# Tuning an antibody Fv against a Bacteroidota four-helix bundle protein

The target, a four-helix bundle protein from Bacteroidota: MNEVASNVIPDRTFRFAQKIVGLCRWLQQEKKEYVLSKQLLRSGTSIGANSREAQEAESKADFIHKFSIANKESIETNYWLELLEASELILDYPDYQEVMEEGKEIKNILTSIIRTSKGVRKS

The starting Fv: VH: QVQLVQSGAEVKKPGESVKVSCKASGYTFTSYEIHWVRQAPGQGLEWMGWISPGSSKTQYNEKFKGRVTITADKSTSTAYMELSSLRSEDTAVYYCARLHSRTGYWGQGTTVTVSS VL: DIQMTQSPSSLSASVGDRVTITCKASQNIFSYLAWYQQKPGKAPKLLISSASNLQSGVPSRFSGSGSGTDFTLTISSLQPEDFATYFCQQDYTTTYTFGQGTKVEIK

Folding the sequences together gives this model.
């Protein structure tokens, strides 16, 4: 029952996907980088797609499953972004740090959604 | 290099409308929302709404619902905010901004004065 | 809408003082909180993003902390150029909100 976090994630992940498309397009056009950018594009846009499917979940178990898929995509996306940064391929992209920052925050929201839905409690 | 440049100051009468422009440069216009924020003299910052130029989706502060319209022209990388049925309490500096960015990008502000 | 409440609304301080400003969100906003500085006649300037990330060109005497609902902006040793109004702002929801501001004045 983490309705507040699940209510905001569709808009946030769609806006994040728009940023990922912009970055991947720049990588392809300006850096001629086609391999990592393709991976980033797939994983970065899949977060929102899976989050939207979770909005239509038929059960609590289905909800947790679909958000878990979205979370796996967020982990992969953050890995590609970190790799691109470490490889110095995105350092001159305007606001690349904002993209990386949002990627980390989306993961935190997805983790919170899953944990709350499983009923995990801090004692 | 990111810049948001706004149109000049306006003097209006109650009941009129004002349309303020915000020309964006130095980034991918369609990847980031443009927000409008106003500040009445001596007052705090009041969020009015945003537009996603890529999708044309908008959201407005309920306080201004029915009076504010935010639009974007992708071909000129320009956002617009139109406020109708102006009142003296709409006298303020109006800013466009890209919020939640690492460097914070605000336009220079547009003073709108509403006087009878 | 998420309400953002700043404390104090104003304060008087001397150069060299440690200044602490707090911002409380009406619900969990994770780390989606920004701190702005505004001087008279100027647009706000972003100081800190994501609760604690100091922006490029901002002096290290500024720091931010907190997550969830309770956030703090600290100026470790106040300088003459720091007399300004400070705003917090959340962008967790799509209906962005600002705190009412904290005016820092010369004592």
């Amino acid at each position: 029952m983490n309705e507040v976090a699940s209510n905001v994630i569709p808009d946030r992940t769609f806006r994040f996907a728009q940023k990922i498309v912009g970055l991947c397009r720049w990588l392809q056009q300006e850096k001629k980088e086609y391999v990592l950018s393709k991976q980033l594009l797939r994983s970065g846009t899949s977060i929102g797609a899976n989050s939207r499917e979770a909005q239509e979940a038929e059960s609590k178990a289905d909800f947790i499953h679909k958000f878990s898929i979205a979370n796996k995509e967020s982990i992969e996306t953050n890995y590609w972004l970190e790799l691109l940064e470490a490889s110095e391929l995105i350092l001159d992209y305007p606001d690349y740090q904002e993209v990386m920052e949002e990627g980390k925050e989306i993961k935190n929201i997805l983790t919170s959604i899953i944990r709350t839905s499983k009923g995990v409690r801090k004692s | 290099q990111v810049q948001l440049v706004q149109s000049g100051a306006e003097v209006k009468k109650p009941g009129e409308s004002v349309k303020v422009s915000c020309k964006a440069s130095g980034y991918t216009f369609t990847s980031y929302e443009i927000h409008w924020v106003r500040q009445a003299p001596g007052q705090g910052l009041e969020w009015m709404g945003w537009i996603s130029p890529g999708s044309s989706k908008t959201q407005y502060n309920e306080k201004f619902k029915g009076r504010v319209t935010i639009t974007a022209d992708k071909s000129t990388s320009t956002a617009y905010m139109e406020l109708s049925s102006l009142r003296s309490e709409d006298t303020a500096v109006y800013y466009c901004a890209r919020l939640h960015s690492r460097t914070g990008y605000w336009g220079q502000g547009t003073t709108v004065t509403v006087s009878s | 809408d998420i309400q953002m409440t700043q404390s104090p609304s104003s304060l008087s301080a001397s150069v060299g003082d440690r200044v602490t400003i707090t911002c409380k969100a009406s619900q969990n906003i994770f780390s989606y909180l920004a701190w702005y500085q505004q001087k008279p006649g100027k647009a706000p300037k972003l100081l800190i993003s994501s609760a604690s990330n100091l922006q490029s060109g901002v002096p290290s005497r500024f720091s931010g902390s907190g997550s969830g609902t309770d956030f703090t902006l600290t100026i470790s040793s106040l300088q003459p150029e720091d007399f300004a109004t400070y705003f917090c702002q959340q962008d967790y929801t799509t209906t962005y909100t600002f705190g009412q501001g904290t005016k820092v004045e010369i004592k």

The site had a basic stretch (Arg12, Arg15, Lys19), an acidic strip (Asp95, Glu98, Glu101, Glu102, Glu105) and a hydrophobic patch (Val4, Ala5, Val8, Ile109). Antibody residues carry HC or LC for heavy or light chain, and residues without a prefix are the target's. Numbering is sequential along each chain.

All effects on binding described here come from a structure prediction model, not from experiments. Each trial was compared with the reference, the best design up to that point.

## Trial 1

HC S31Y with LC S31R/N53R decreased predicted affinity. HC Ser31 had hydrogen-bonded to the Gln18 backbone, while LC Ser31 and LC Asn53 had grazed Glu105 and Glu101. Arginines looked compatible with those acids, but the variant could not be placed reliably, leaving the cause open.

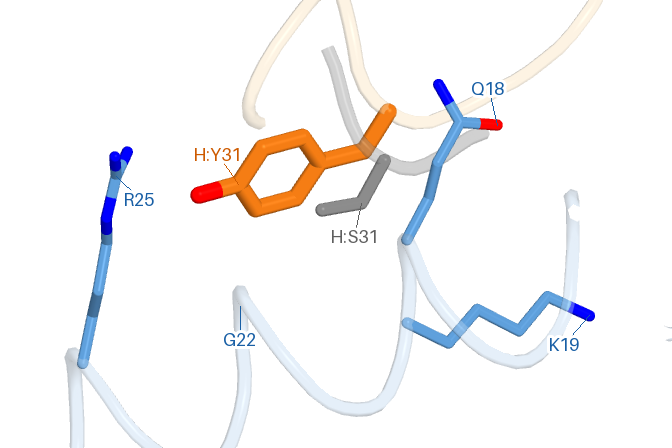
HC S31Y near Gln18, Lys19 and Gly22, with the old side chain gray, the new one orange and target residues blue. The close-ups each come from a single predicted structure, whose polar contacts are dashed; the text goes by what most predictions agree on, which may be fewer bonds.

## Trial 2

HC T28I/T30Q/S101R came out behind in the prediction. The original residues had made faint contact at most, and the new binding geometry was uncertain, so the contacts offered no explanation.

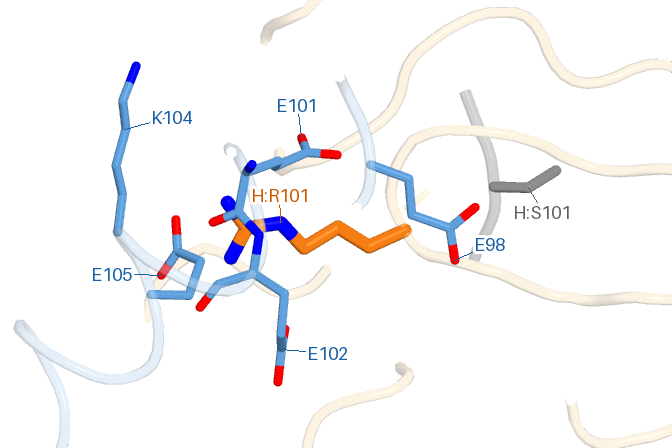
HC S101R, overlaid on the reference pose, near Glu98, Glu101 and Glu102.

## Trial 3

For HC G54K/T103D with LC F30L, the predicted effect was negative. LC Phe30 had rested against Ile109 and Ser112, whereas both HC positions had been peripheral. Leucine may have covered that surface less well, though no dependable pose confirmed this.

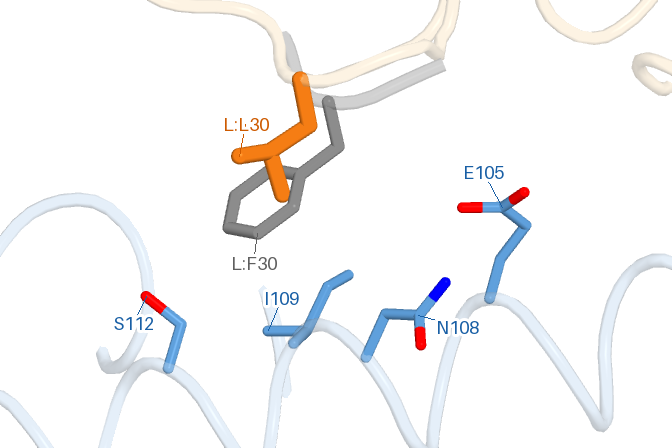
LC F30L, overlaid on the reference pose, beside Ile109 and Ser112.

## Trial 4

Predicted affinity decreased with LC Q27V/F30Q/S50N. The old side chains had met Val4, the Ile109/Ser112 surface and Glu101, respectively. The new contacts were unresolved, but polar glutamine was plausibly a poor substitute for a ring against Ile109.

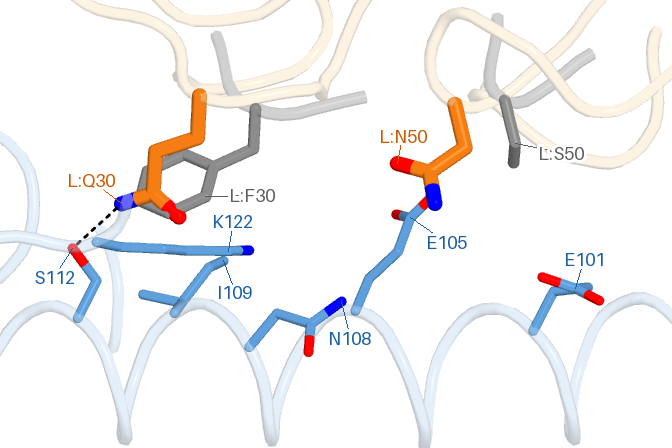
LC F30Q/S50N with Glu101, Ile109 and Ser112.

## Trial 5

HC S55I/K57N with LC S49R fell behind in the prediction. HC Lys57 had formed a salt bridge with Asp11, which neutral asparagine could not reproduce. That may have mattered, although the variant's placement was unclear.

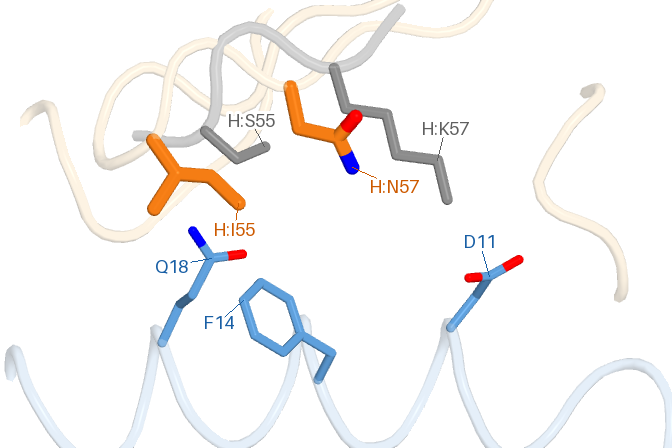
HC S55I/K57N near Asp11, Phe14 and Gln18.

## Trial 6

HC H100S/S101V with LC Y92F had a negative predicted effect. HC His100 had brushed Arg12 and the acidic strip, and LC Tyr92 had lain against Val8 and Ile109. A small serine might have left a gap, but without a trustworthy pose that remained a guess.

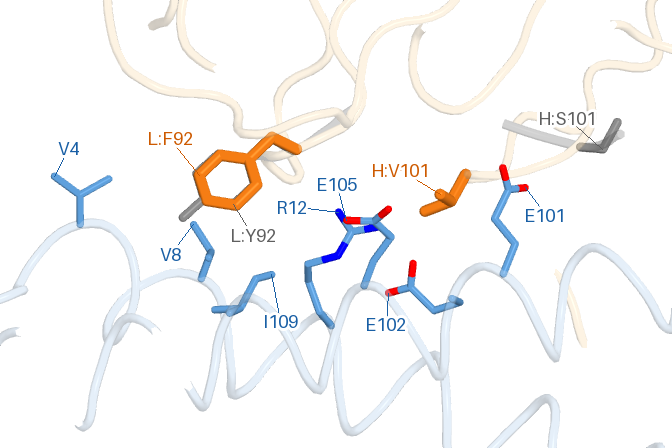
LC Y92F and HC S101V, overlaid on the reference pose, with Val8, Ile109, Glu101 and Glu102.

## Trial 7

With HC G26S/Y105N and LC S49V, predicted affinity decreased, so the starting Fv remained the reference. HC Tyr105 had leaned on Asp95 and hydrogen-bonded to it. Asparagine was perhaps too short to do so, though its position was not established.

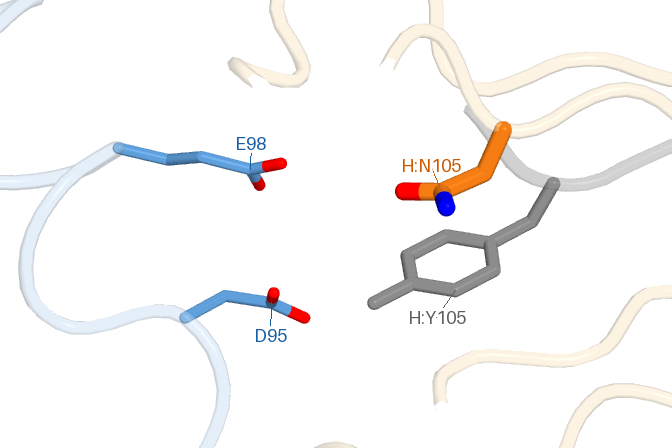
HC Y105N beside Asp95 and Glu98.

## Trial 8

HC S31L with LC Y92F came out ahead in the prediction and became the reference. LC Phe92 kept the backbone hydrogen bond to Arg12 and spread its contacts from Val8 and Ile109 to Val4 and Ala5. Dropping the hydroxyl probably suited this nonpolar patch.

HC Leu31 exchanged a hydrogen bond for packing against Gln18. Elsewhere, HC Arg102 gained a salt bridge to Glu101, while HC Tyr105 lost its bond to Asp95. Neither replacement was tested alone, but LC Y92F now looked an unlikely culprit in trial 6.

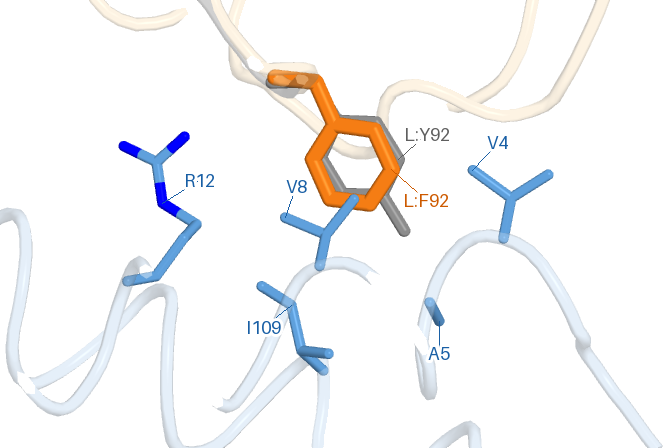
LC Y92F among Val4, Ala5, Val8, Arg12 and Ile109.

## Trial 9

HC R98L with LC T94A sharply decreased predicted affinity. HC Arg98 had formed salt bridges with Asp95 and Glu98, whereas LC Thr94 had only skimmed Asp11. No reliable complex emerged, but removing a positive charge from beside the acidic strip seemed the likelier cause.

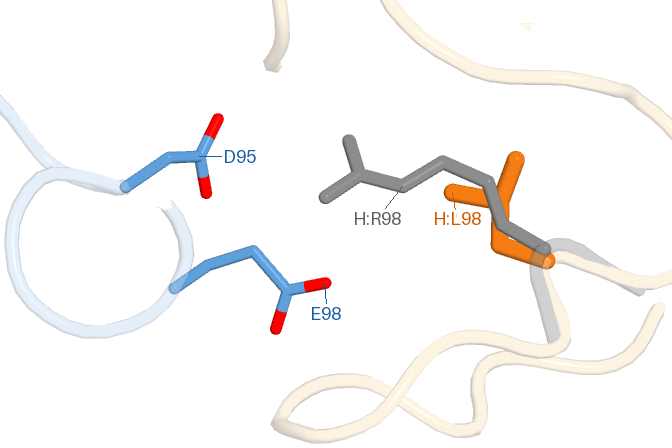
HC R98L facing Asp95 and Glu98.

## Trial 10

The predicted effect of HC S101D with LC N53E/F92L was strongly negative. LC Asn53 had hydrogen-bonded to Glu101, and LC Phe92 had covered the hydrophobic patch. Repulsion from the added acids and loss of the ring were both plausible, as the pose was undetermined.

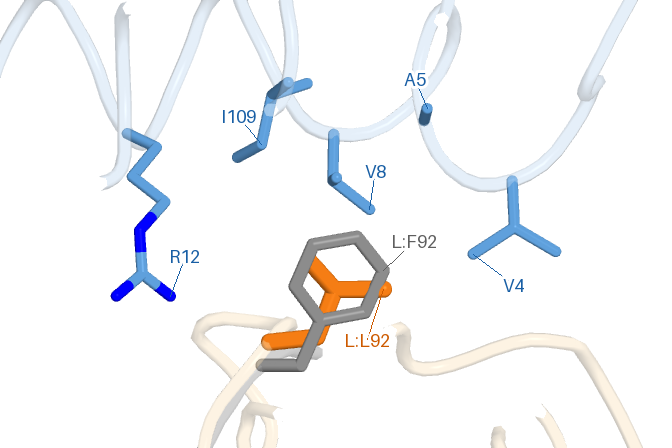
LC F92L with Val4, Ala5, Val8 and Ile109.

## Trial 11

HC S55D/H100Y/S101V increased predicted affinity, and all three were carried forward. Where histidine had made glancing contact, HC Tyr100 settled against Lys19, Glu98 and Glu102. HC Val101 reached Glu101 and Glu102, where serine had lacked a steady partner. The bulkier residues probably filled space along these long side chains, while HC Asp55 only brushed Phe14 and Gln18.

Nearby, Lys19 gained a salt bridge with HC Glu33 and a hydrogen bond to the backbone of HC Leu31, which stopped packing against Gln18.

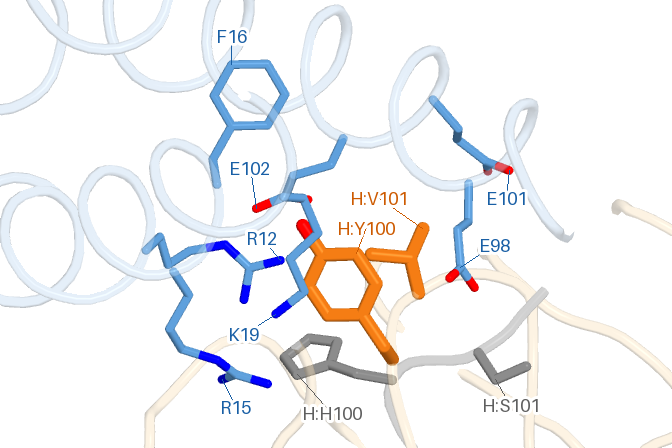
HC H100Y/S101V with Lys19, Glu98, Glu101 and Glu102.

## Trial 12

HC Y105Q with LC T93P came out far behind in the prediction. HC Tyr105 had again been hydrogen-bonding to Asp95, and LC Thr93 had sat lightly against Val4 and Val8. Proline may have distorted the loop carrying LC Phe92, but the model was too uncertain to separate this from losing the tyrosine.

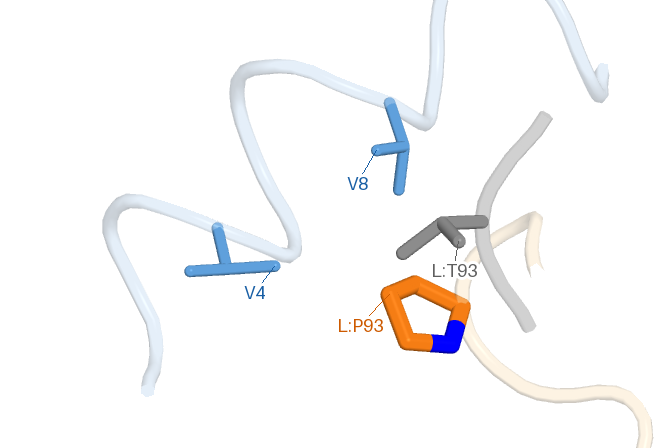
LC T93P near Val4 and Val8.

## Trial 13

With HC Y100L and LC N28F/Y96G, predicted affinity decreased steeply. HC Leu100 kept only a marginal contact with Glu98, and HC Leu31 and HC Tyr32 lost hydrogen bonds to Lys19 and Glu98. This suggested that the ring had supported its neighbors. Neither LC position held a steady target contact before or after, although glycine could have loosened its loop.

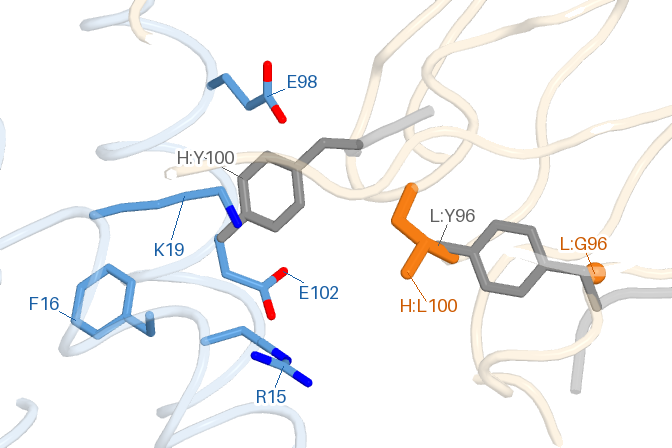
HC Y100L and LC Y96G with Arg15, Lys19, Glu98 and Glu102.

## Trial 14

HC Y100F with LC Y32F/N53R had a large negative predicted effect. LC Tyr32 had hydrogen-bonded to Glu102, LC Asn53 to Glu101, and HC Tyr100 had lain among charged residues. One or both tyrosine hydroxyls may have mattered in these polar surroundings, but the new contacts could not be determined.

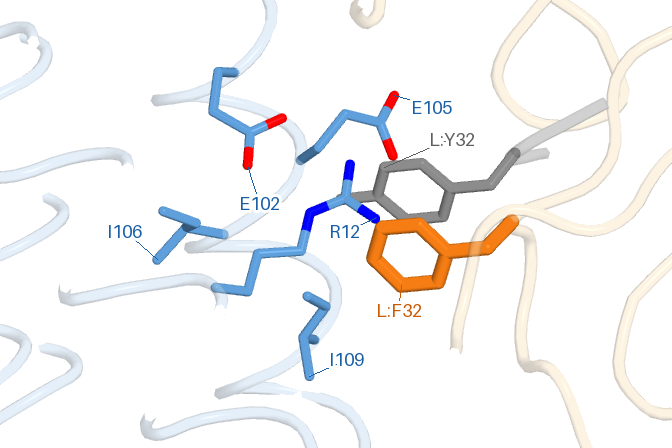
LC Y32F beside Arg12, Glu102, Glu105 and Ile109.

## Trial 15

HC L99N/Y105F with LC T94V trailed the reference in the prediction. HC Phe105 lost the hydrogen bond to Asp95, and LC Val94 made less contact with Asp11 than threonine had. Both replacements removed a hydroxyl near an acid, a possible cost. HC Asn99, like the leucine, had no steady target contact.

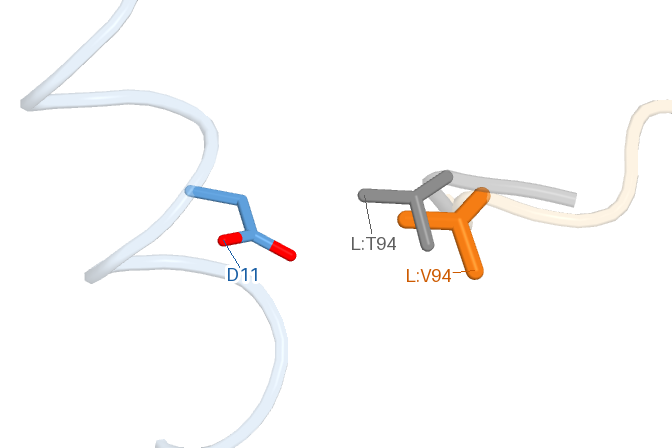
LC T94V next to Asp11.

## Trial 16

For HC T103S with LC S50R/D91R, the predicted effect was positive, making this the reference. LC Ser50 had hydrogen-bonded to Glu101, whereas the longer, positive LC Arg50 formed salt bridges with both Glu101 and Glu105. This was the most visible explanation, though it was not isolated. LC Arg91 retained the backbone hydrogen bond to Arg12, and HC Ser103 kept the bond to Glu98 while giving up packing against Asp95.

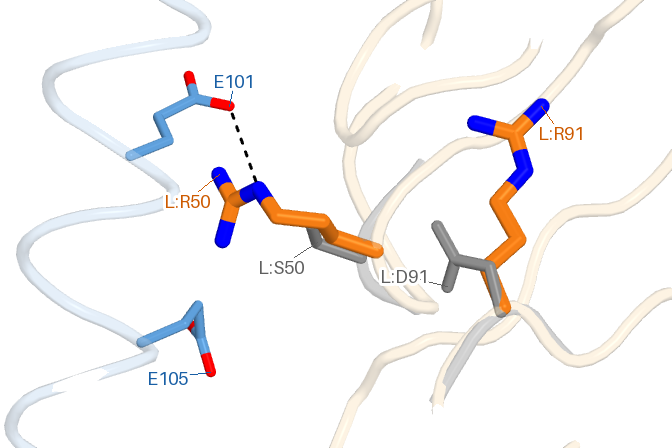
LC S50R/D91R with Glu101 and Glu105.

## Trial 17

HC D55E with LC F30W/F92D greatly decreased predicted affinity. HC Glu55 preserved a salt bridge to Arg15, and LC Trp30 kept phenylalanine's partners. LC Asp92 gained a salt bridge to Arg12 but abandoned Val4, Ala5, Val8 and Ile109. The new charge pair apparently could not make up for that lost hydrophobic contact.

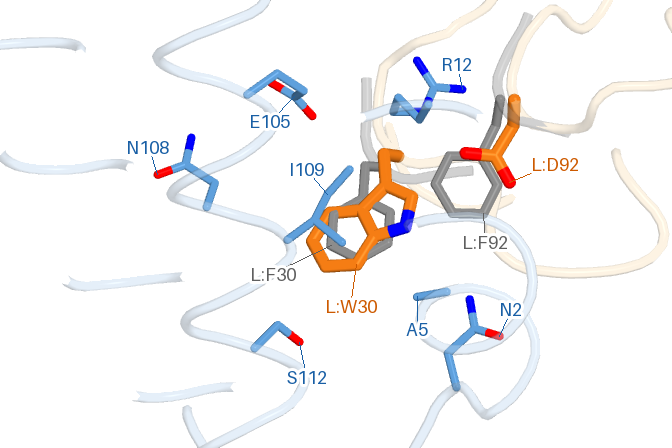
LC F30W/F92D with Ala5, Arg12, Ile109 and Ser112.

## What this target wants from a binder

The best design came from trial 16 and finished far ahead of the start in the prediction. It carried HC S31L/S55D/H100Y/S101V/T103S and LC S50R/D91R/Y92F.

Its sequence: VH: QVQLVQSGAEVKKPGESVKVSCKASGYTFTLYEIHWVRQAPGQGLEWMGWISPGDSKTQYNEKFKGRVTITADKSTSTAYMELSSLRSEDTAVYYCARLYVRSGYWGQGTTVTVSS VL: DIQMTQSPSSLSASVGDRVTITCKASQNIFSYLAWYQQKPGKAPKLLISRASNLQSGVPSRFSGSGSGTDFTLTISSLQPEDFATYFCQQRFTTTYTFGQGTKVEIK

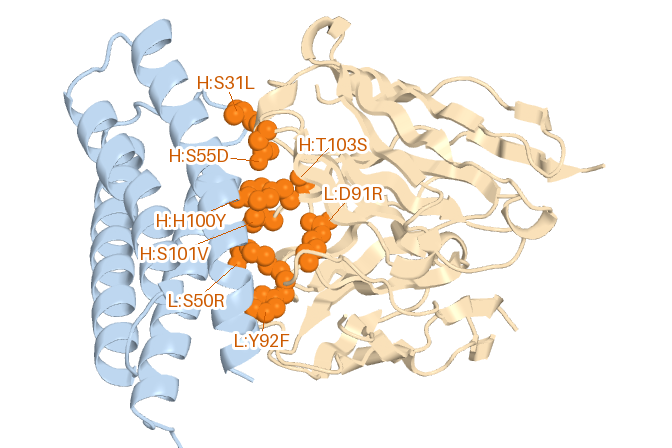
The final complex, with the target pale blue, the binder pale orange and side chains that differ from the start as orange spheres.

The predictions favored matching each part of the site chemically. The acidic strip took arginines at HC 98, HC 102 and LC 50. The basic stretch took acids, with HC Glu33 and HC Asp55 at Arg15, plus backbone hydrogen bonds from LC 91 and LC 92 to Arg12. The hydrophobic patch took phenylalanines at LC 30 and LC 92. Between these regions, HC Tyr100 and HC Val101 supplied packing, while HC Tyr32 and LC Tyr32 combined packing with hydrogen bonds.

The predictions disfavored variants that removed the ring at LC 30, LC 92 or HC 100, the charge at HC 98, or tyrosine hydroxyls near the acids, as well as one with proline at LC 93. Every trial combined replacements, so these preferences for individual positions remain inferences.